# Reshaping a minibinder for an Rrf2 family regulator

The target is an Rrf2 family transcriptional regulator from the Parcubacteria group, possibly just one domain of it, and the starting design is a 93-residue minibinder. Every structure and binding effect here is computed, and none is measured.

Target sequence: MMFTTKTEYGMRAMLALLKADEKNPLSLAQIAKEEHISQPYLERLFKQLKTDGLVKSAKGSSGGYYLARKPQDINMFEIVEALEGPLSVFYCMSEGARKMVCTPTRCLTKNVWHELQANIIKTLRKFTLADLA

Starting binder: MMTKEEFMGMPKDERLRKAIEILLEAGILKPEDAPNALRLYDNPEVDEKEIEKLISNVFGNIDDDVSEEAKNAADALHDIFMVMLHEARAKNQ

Predicted starting complex, target first:
Amino acid sequence: MMFTTKTEYGMRAMLALLKADEKNPLSLAQIAKEEHISQPYLERLFKQLKTDGLVKSAKGSSGGYYLARKPQDINMFEIVEALEGPLSVFYCMSEGARKMVCTPTRCLTKNVWHELQANIIKTLRKFTLADLA
Amino acid sequence: MMTKEEFMGMPKDERLRKAIEILLEAGILKPEDAPNALRLYDNPEVDEKEIEKLISNVFGNIDDDVSEEAKNAADALHDIFMVMLHEARAKNQ
């Protein structure tokens, strides 16, 4: 399964940040309450999003968050990749896939799945956070 | 060492049992929590409040020292229960 509910929850959190900025950051507690997301889970999501440069934490002990780039500069593929890691249609297509899933000689259907995966990625890159607002 | 890809390749029931096993070994779930997680999964009446409590407890016990395998197991457990919640909510609409 290429996408999990992490993508749904991460997208909702990113959309909540549309109203935040560096001067008016949004706290995880507020996002958790408004979106009905477990705050400890949200902390894990934001750690991943921050590591990939999609969000920034505000200075100070209260620590709110805001988008690291303008909404029109953040595409859906970046968010999905930050939360789900490298996308693959089947786990045998990932760079870390174990060889025993496929035969060692060749896979007759492999080119079909690579084309599908490329098209999914292309579609995700087409949309930005600004497009969803 | 269980990767995210290996988890996602498993049947749902197997994923849940493996995730619980890993979380028990990591000390993130206590022995009494495993039967509760299985009970919540098997209950035809989805108990949203108890599922959310389980999720908050699991992720409240995760820090930077927890192995990647245990973090992947926690994510798998979250995904299984959130899909279950979403399906239950869709049936009630």

The binder's helix 5 lies along the target, with K71 against target R44, D75 salt-bridged to target K6 and R44, and D79 hydrogen-bonded to target T5. Further along, binder H78 and M82 rest on target Y9, and binder H86 hydrogen-bonds to target E8.

From helix 4, binder F59 sits against target P40, Y41 and R44, while loop residue D64 pairs with target K47. On helix 1, binder K4 reaches target E84. Substitutions below always refer to the binder, and the starting design is the first running best.

## 1. F59Y and D64S

Relative to the running best, F59Y with D64S weakens the predicted association. The mutant cannot be placed reliably on the target, so its contacts are unknown. Tyrosine adds a hydroxyl to the ring that meets target P40, Y41 and R44, and serine removes the charge that pairs with target K47. Either could be responsible.

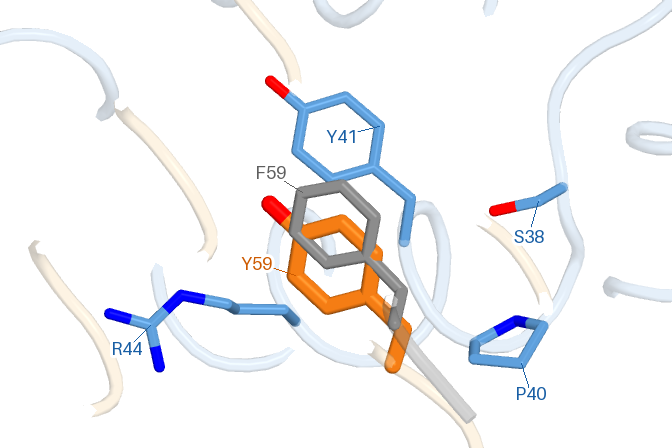
F59Y near target S38, P40, Y41 and R44, with the old side chain in gray, the new one in orange and target residues in blue. The close-ups each come from a single predicted structure, whose polar contacts are dashed; some don't hold up in repeat predictions, and the text doesn't count them.

## 2. K71G

Modelled binding after K71G moves upward, making this mutant the running best. The helix 5 lysine lay against target R44, positive charge beside positive charge. With glycine, the backbone hydrogen-bonds to that arginine, and binder D64 gains a backbone hydrogen bond to target K47. Removing both bulk and charge probably allows a closer approach.

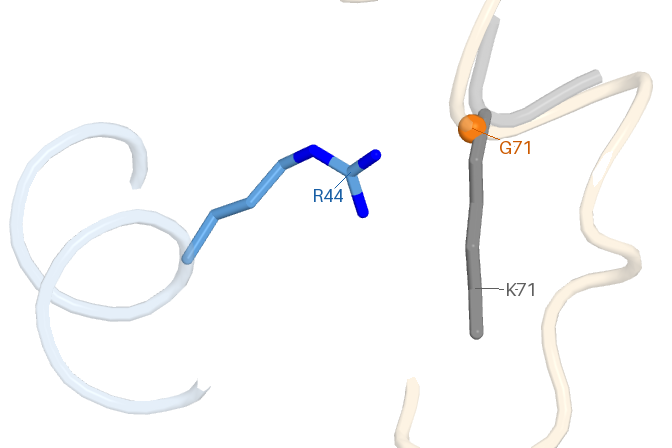
K71G beside target R44.

## 3. K4Y, D75E, H78L and H86N

Together, K4Y, D75E, H78L and H86N are expected to lower affinity sharply. No dependable binding arrangement emerges. The mutant removes the charge facing target E84, lengthens the acid serving target K6 and R44, and replaces both histidines that touch target Y9. The blame cannot be divided among them.

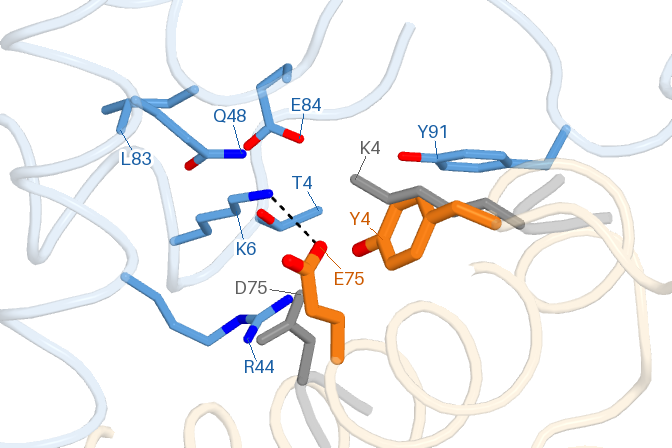
D75E and K4Y with target residues including K6, R44 and E84.

## 4. E5Q, F59Y, G71D and M82F

Relative to the running best, E5Q, F59Y, G71D and M82F greatly weaken the predicted association. The complex is too uncertain to read. Binder E5, beside target S94, loses its charge, and position 59 again gains a hydroxyl. A side chain returns beside target R44, and a rigid ring replaces the flexible methionine on target T5 and Y9. Crowding is one possible explanation.

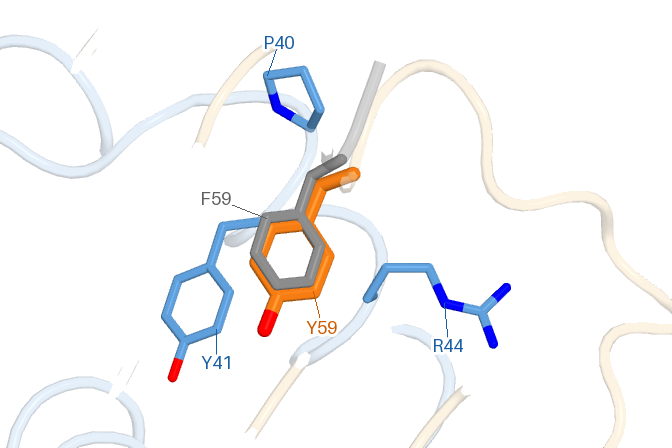
F59Y with target P40, Y41 and R44.

## 5. G71D and D79T

Computed binding after G71D and D79T moves steeply downward, with no trustworthy placement. Aspartate might seem a natural partner for target R44, but it could obstruct the backbone contact that glycine makes. Meanwhile, binder D79 hydrogen-bonds to both the side chain and backbone of target T5, a job that neutral, branched threonine may do poorly.

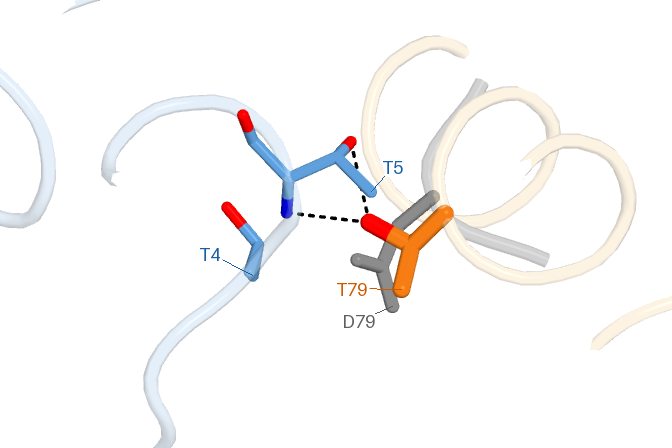
D79T beside target T4 and T5.

## 6. H86D

H86D is expected to leave affinity roughly intact, so the running best stays. The helix 5 histidine hydrogen-bonded to target E8 and Y9, whereas aspartate puts a negative charge near E8. That looks unfavorable, yet makes little difference, suggesting that this position contributes less than its contacts imply.

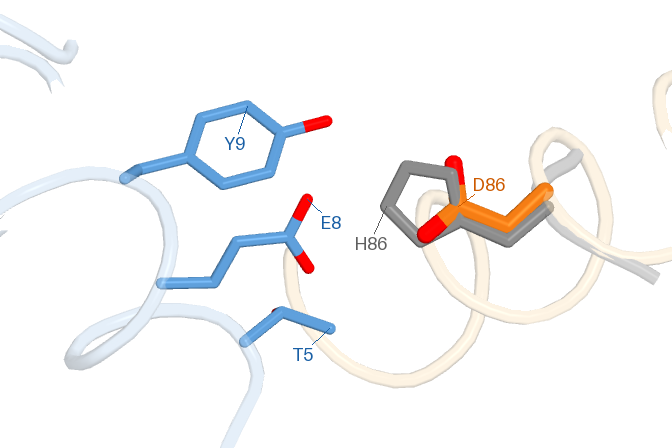
H86D near target T5, E8 and Y9.

## 7. I55Y and H78I

Relative to the running best, I55Y with H78I weakens the predicted association severely. Where the mutant would sit is unresolved. Binder I55 only grazes target S38, and tyrosine demands more room there. Binder H78 lies against target Y9 and Y41, where isoleucine may be a poor substitute for a flat, polar ring.

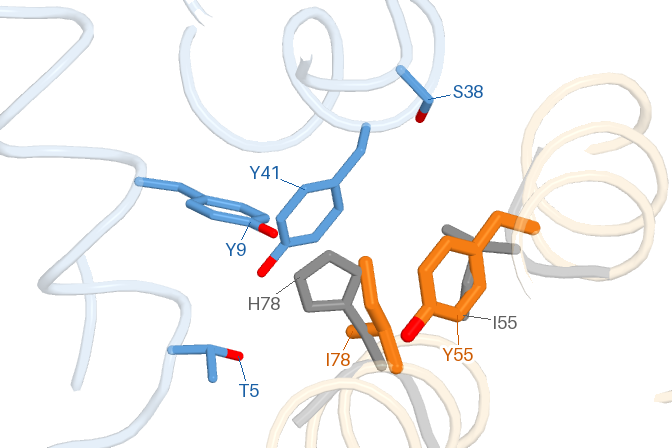
H78I and I55Y with target T5, Y9, S38 and Y41.

## 8. L16F and G60S

Modelled binding after L16F and G60S moves upward, and both are carried forward. Position 16, in helix 2, has no lasting target contact before or after. On helix 4, serine settles against target P40, which glycine only brushed. That added surface may help, but the contacts do not fully explain the gain: binder S56 loses its hydrogen bond to target S38, and binder H86 loosens from target E8.

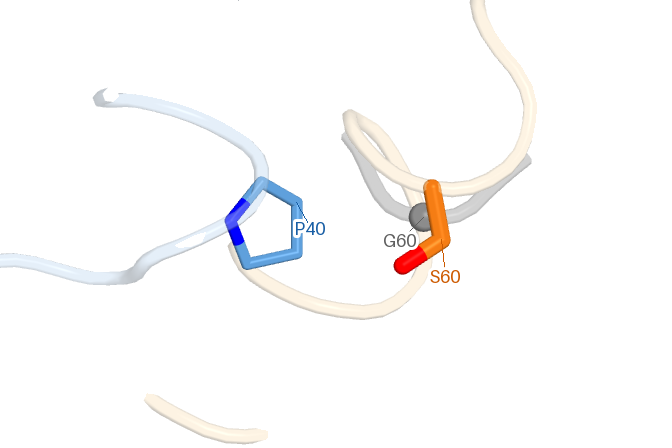
G60S beside target P40.

## 9. T3S, S56A, S60H and D79Q

Together, T3S, S56A, S60H and D79Q are expected to lower affinity substantially. Position 3 stays off the interface, position 56 remains marginal, and histidine at 60 makes less contact with target P40 than serine did. Glutamine at 79 still touches target T4 and T5, but the hydrogen bonds to T5 disappear. That is the clearest suspect, since aspartate's short reach and charge seem well matched to this spot.

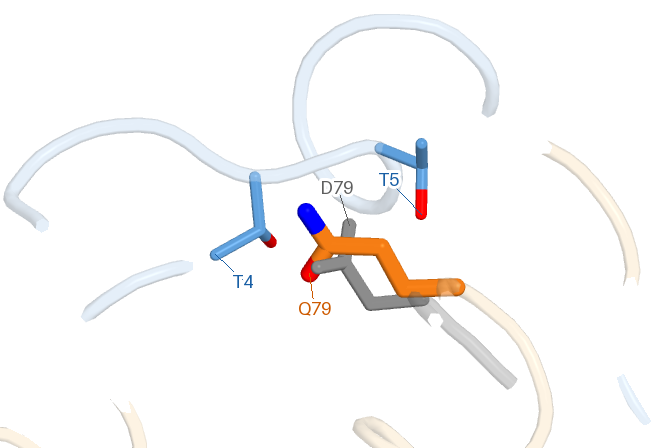
D79Q with target T4 and T5.

## 10. K4R, E6S, G71H and H86S

Relative to the running best, K4R, E6S, G71H and H86S greatly weaken the predicted association. No convincing complex results. Arginine keeps the charge of binder K4, which hydrogen-bonds to the backbone of target E84, and binder E6 and H86 have little contact left to lose. Suspicion therefore falls on the histidine ring introduced beside target R44, though it is not tested alone.

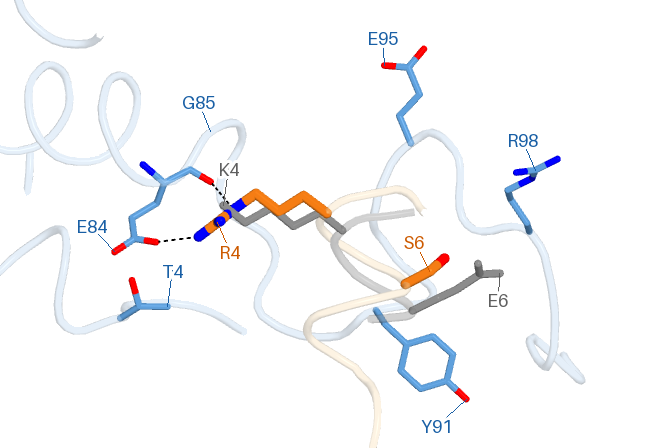
K4R and E6S with target residues including T4, E84, Y91 and R98.

## 11. G71Y and H86T

Computed binding after G71Y and H86T moves far downward. Threonine at 86 drifts out of contact, while tyrosine at 71 lies against target R44 and hydrogen-bonds to target Q48. Binder S56 regains its bond to target S38, and binder I62 and D64 now engage target R44.

However, that arginine loses its salt bridge to binder D75 and its hydrogen bond to the backbone at 71. The new contacts apparently come at the price of a better arrangement.

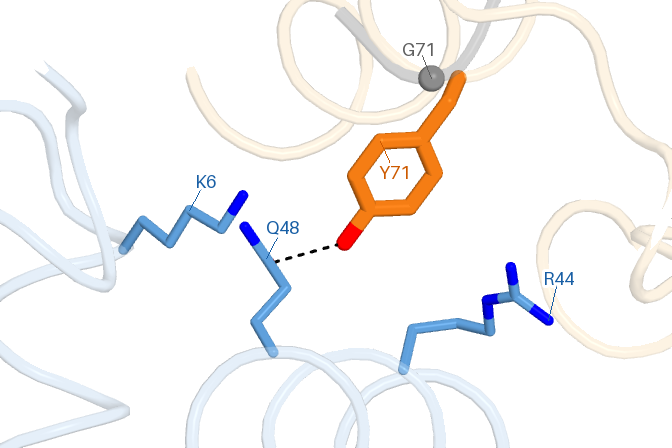
G71Y with target K6, R44 and Q48.

## 12. E6M, M8R, I55L and N72R

Together, E6M, M8R, I55L and N72R are expected to lower affinity. On helix 1, arginine at 8 replaces a faint touch on target T4 with a salt bridge to target E84 and a hydrogen bond to the backbone of target M2. Position 6 stays clear of the target, and leucine at 55 slips away from target S38. Arginine at 72 brings positive charge near target R44, which might offset those new bonds, though the contact is slight.

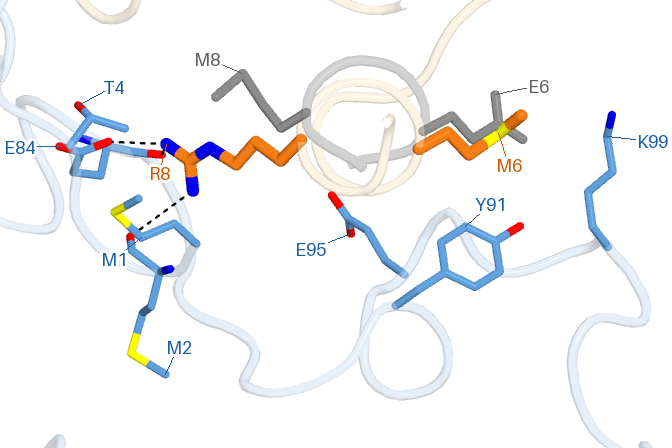
M8R and E6M with target residues including M2, T4 and E84.

## 13. S56D and H86D

Relative to the running best, S56D with H86D strengthens the predicted association, and both are kept. Aspartate at 56, a good hydrogen-bond acceptor, turns a glancing contact into a bond with target S38. Aspartate at 86 again sits near the like charge of target E8. Since H86D alone was about neutral in an earlier design, S56D is the likelier source of the gain.

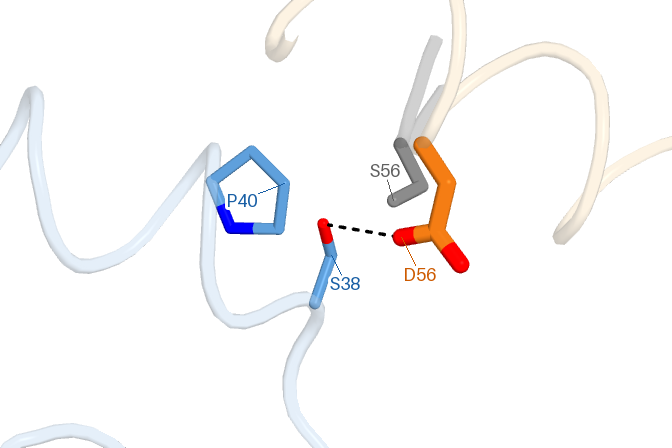
S56D beside target S38 and P40.

## 14. K4W, M8K, I55V and N72A

Modelled binding after K4W, M8K, I55V and N72A moves upward, giving a new running best. Tryptophan at 4 spreads across target T4, K6 and E84 and, like the lysine before it, hydrogen-bonds to E84. Lysine at 8 salt-bridges to target E84, bonds to its backbone, and rests on target M1 and T4, with a backbone-to-backbone hydrogen bond to M1.

The smaller residues at 55 and 72 remain peripheral, and binder E5 leaves target Y91. The richer helix 1 contacts are the plausible cause, although no substitution is isolated.

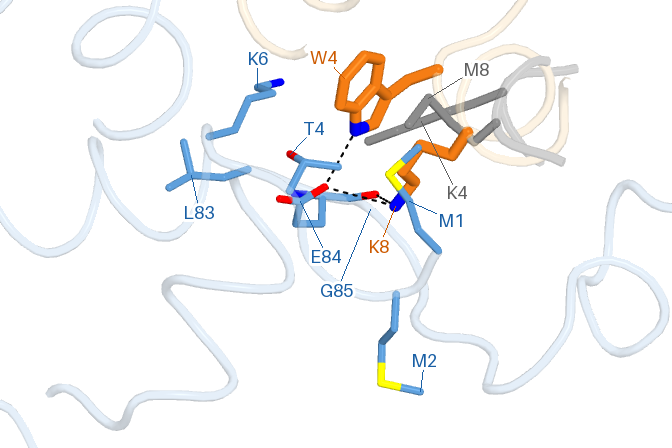
K4W and M8K with target residues including M1, T4, K6 and E84.

## 15. F59E and D64Y

F59E with D64Y is expected to lower affinity drastically, and the mutant finds no well-defined position. Glutamate could in principle pair with target R44, but it is a poor cover for the rings of target P40 and Y41. Tyrosine at 64 also gives up the charge that pairs with target K47.

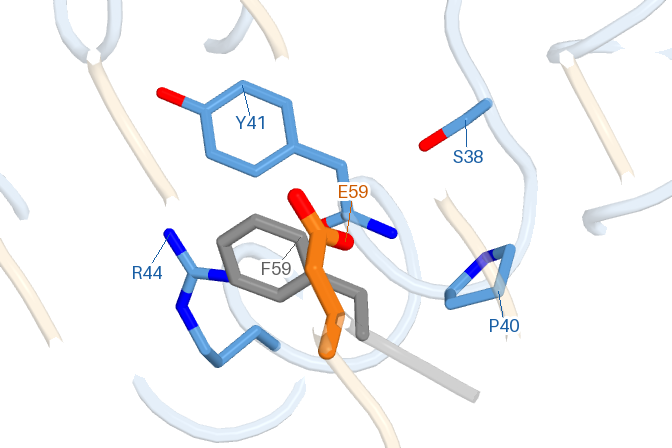
F59E near target S38, P40, Y41 and R44.

## 16. F59M and D79K

Relative to the running best, F59M with D79K greatly weakens the predicted association. Its placement, too, is uncertain. Methionine stays hydrophobic but lacks the flat face that phenylalanine offers target P40 and Y41. Lysine at 79 reverses the charge, and its side chain cannot accept hydrogen bonds from target T5.

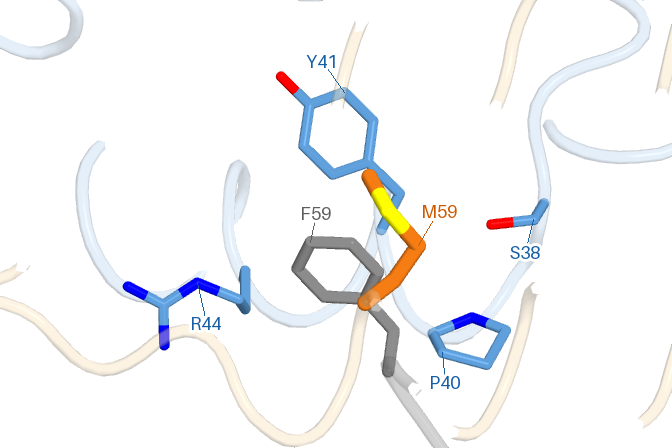
F59M near target S38, P40, Y41 and R44.

## What this target wants

The best design overall is mutant 14, carrying K4W, M8K, L16F, I55V, S56D, G60S, K71G, N72A and H86D. It is predicted to bind far better than the start, with a confidently modelled interface.

Final binder: MMTWEEFKGMPKDERFRKAIEILLEAGILKPEDAPNALRLYDNPEVDEKEIEKLVDNVFSNIDDDVSEEAGAAADALHDIFMVMLDEARAKNQ

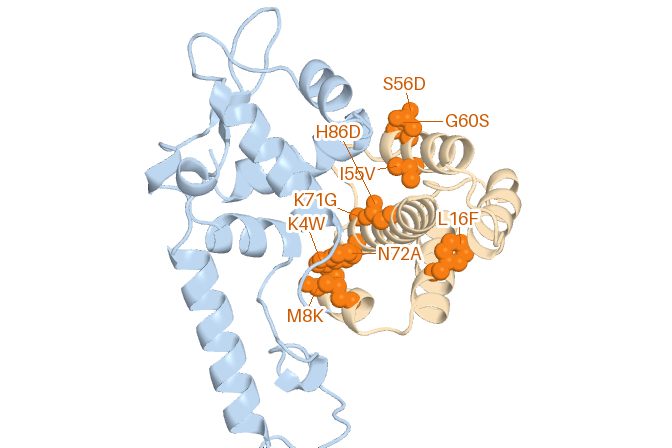
The final complex, with the target in pale blue, the binder in pale orange and side chains that differ from the start as orange spheres.

The predictions favor short acids on the binder: D75 for target K6 and R44, D79 for target T5, D64 for target K47 and probably D56 for target S38. They also favor keeping F59 against target P40, Y41 and R44, with H78 and M82 on target Y9. On helix 1, W4 and K8 together offer a broad ring and a positive charge to the patch around target T4 and E84.

Beside target R44, the predictions favor glycine at binder position 71, the only substitution to improve modelled binding by itself. Position 86 tolerates aspartate. The things to avoid are bulk at 71 and replacements for F59, D64, H78 or D79, bearing in mind that, K71G aside, the evidence at these positions comes from mutants with several substitutions.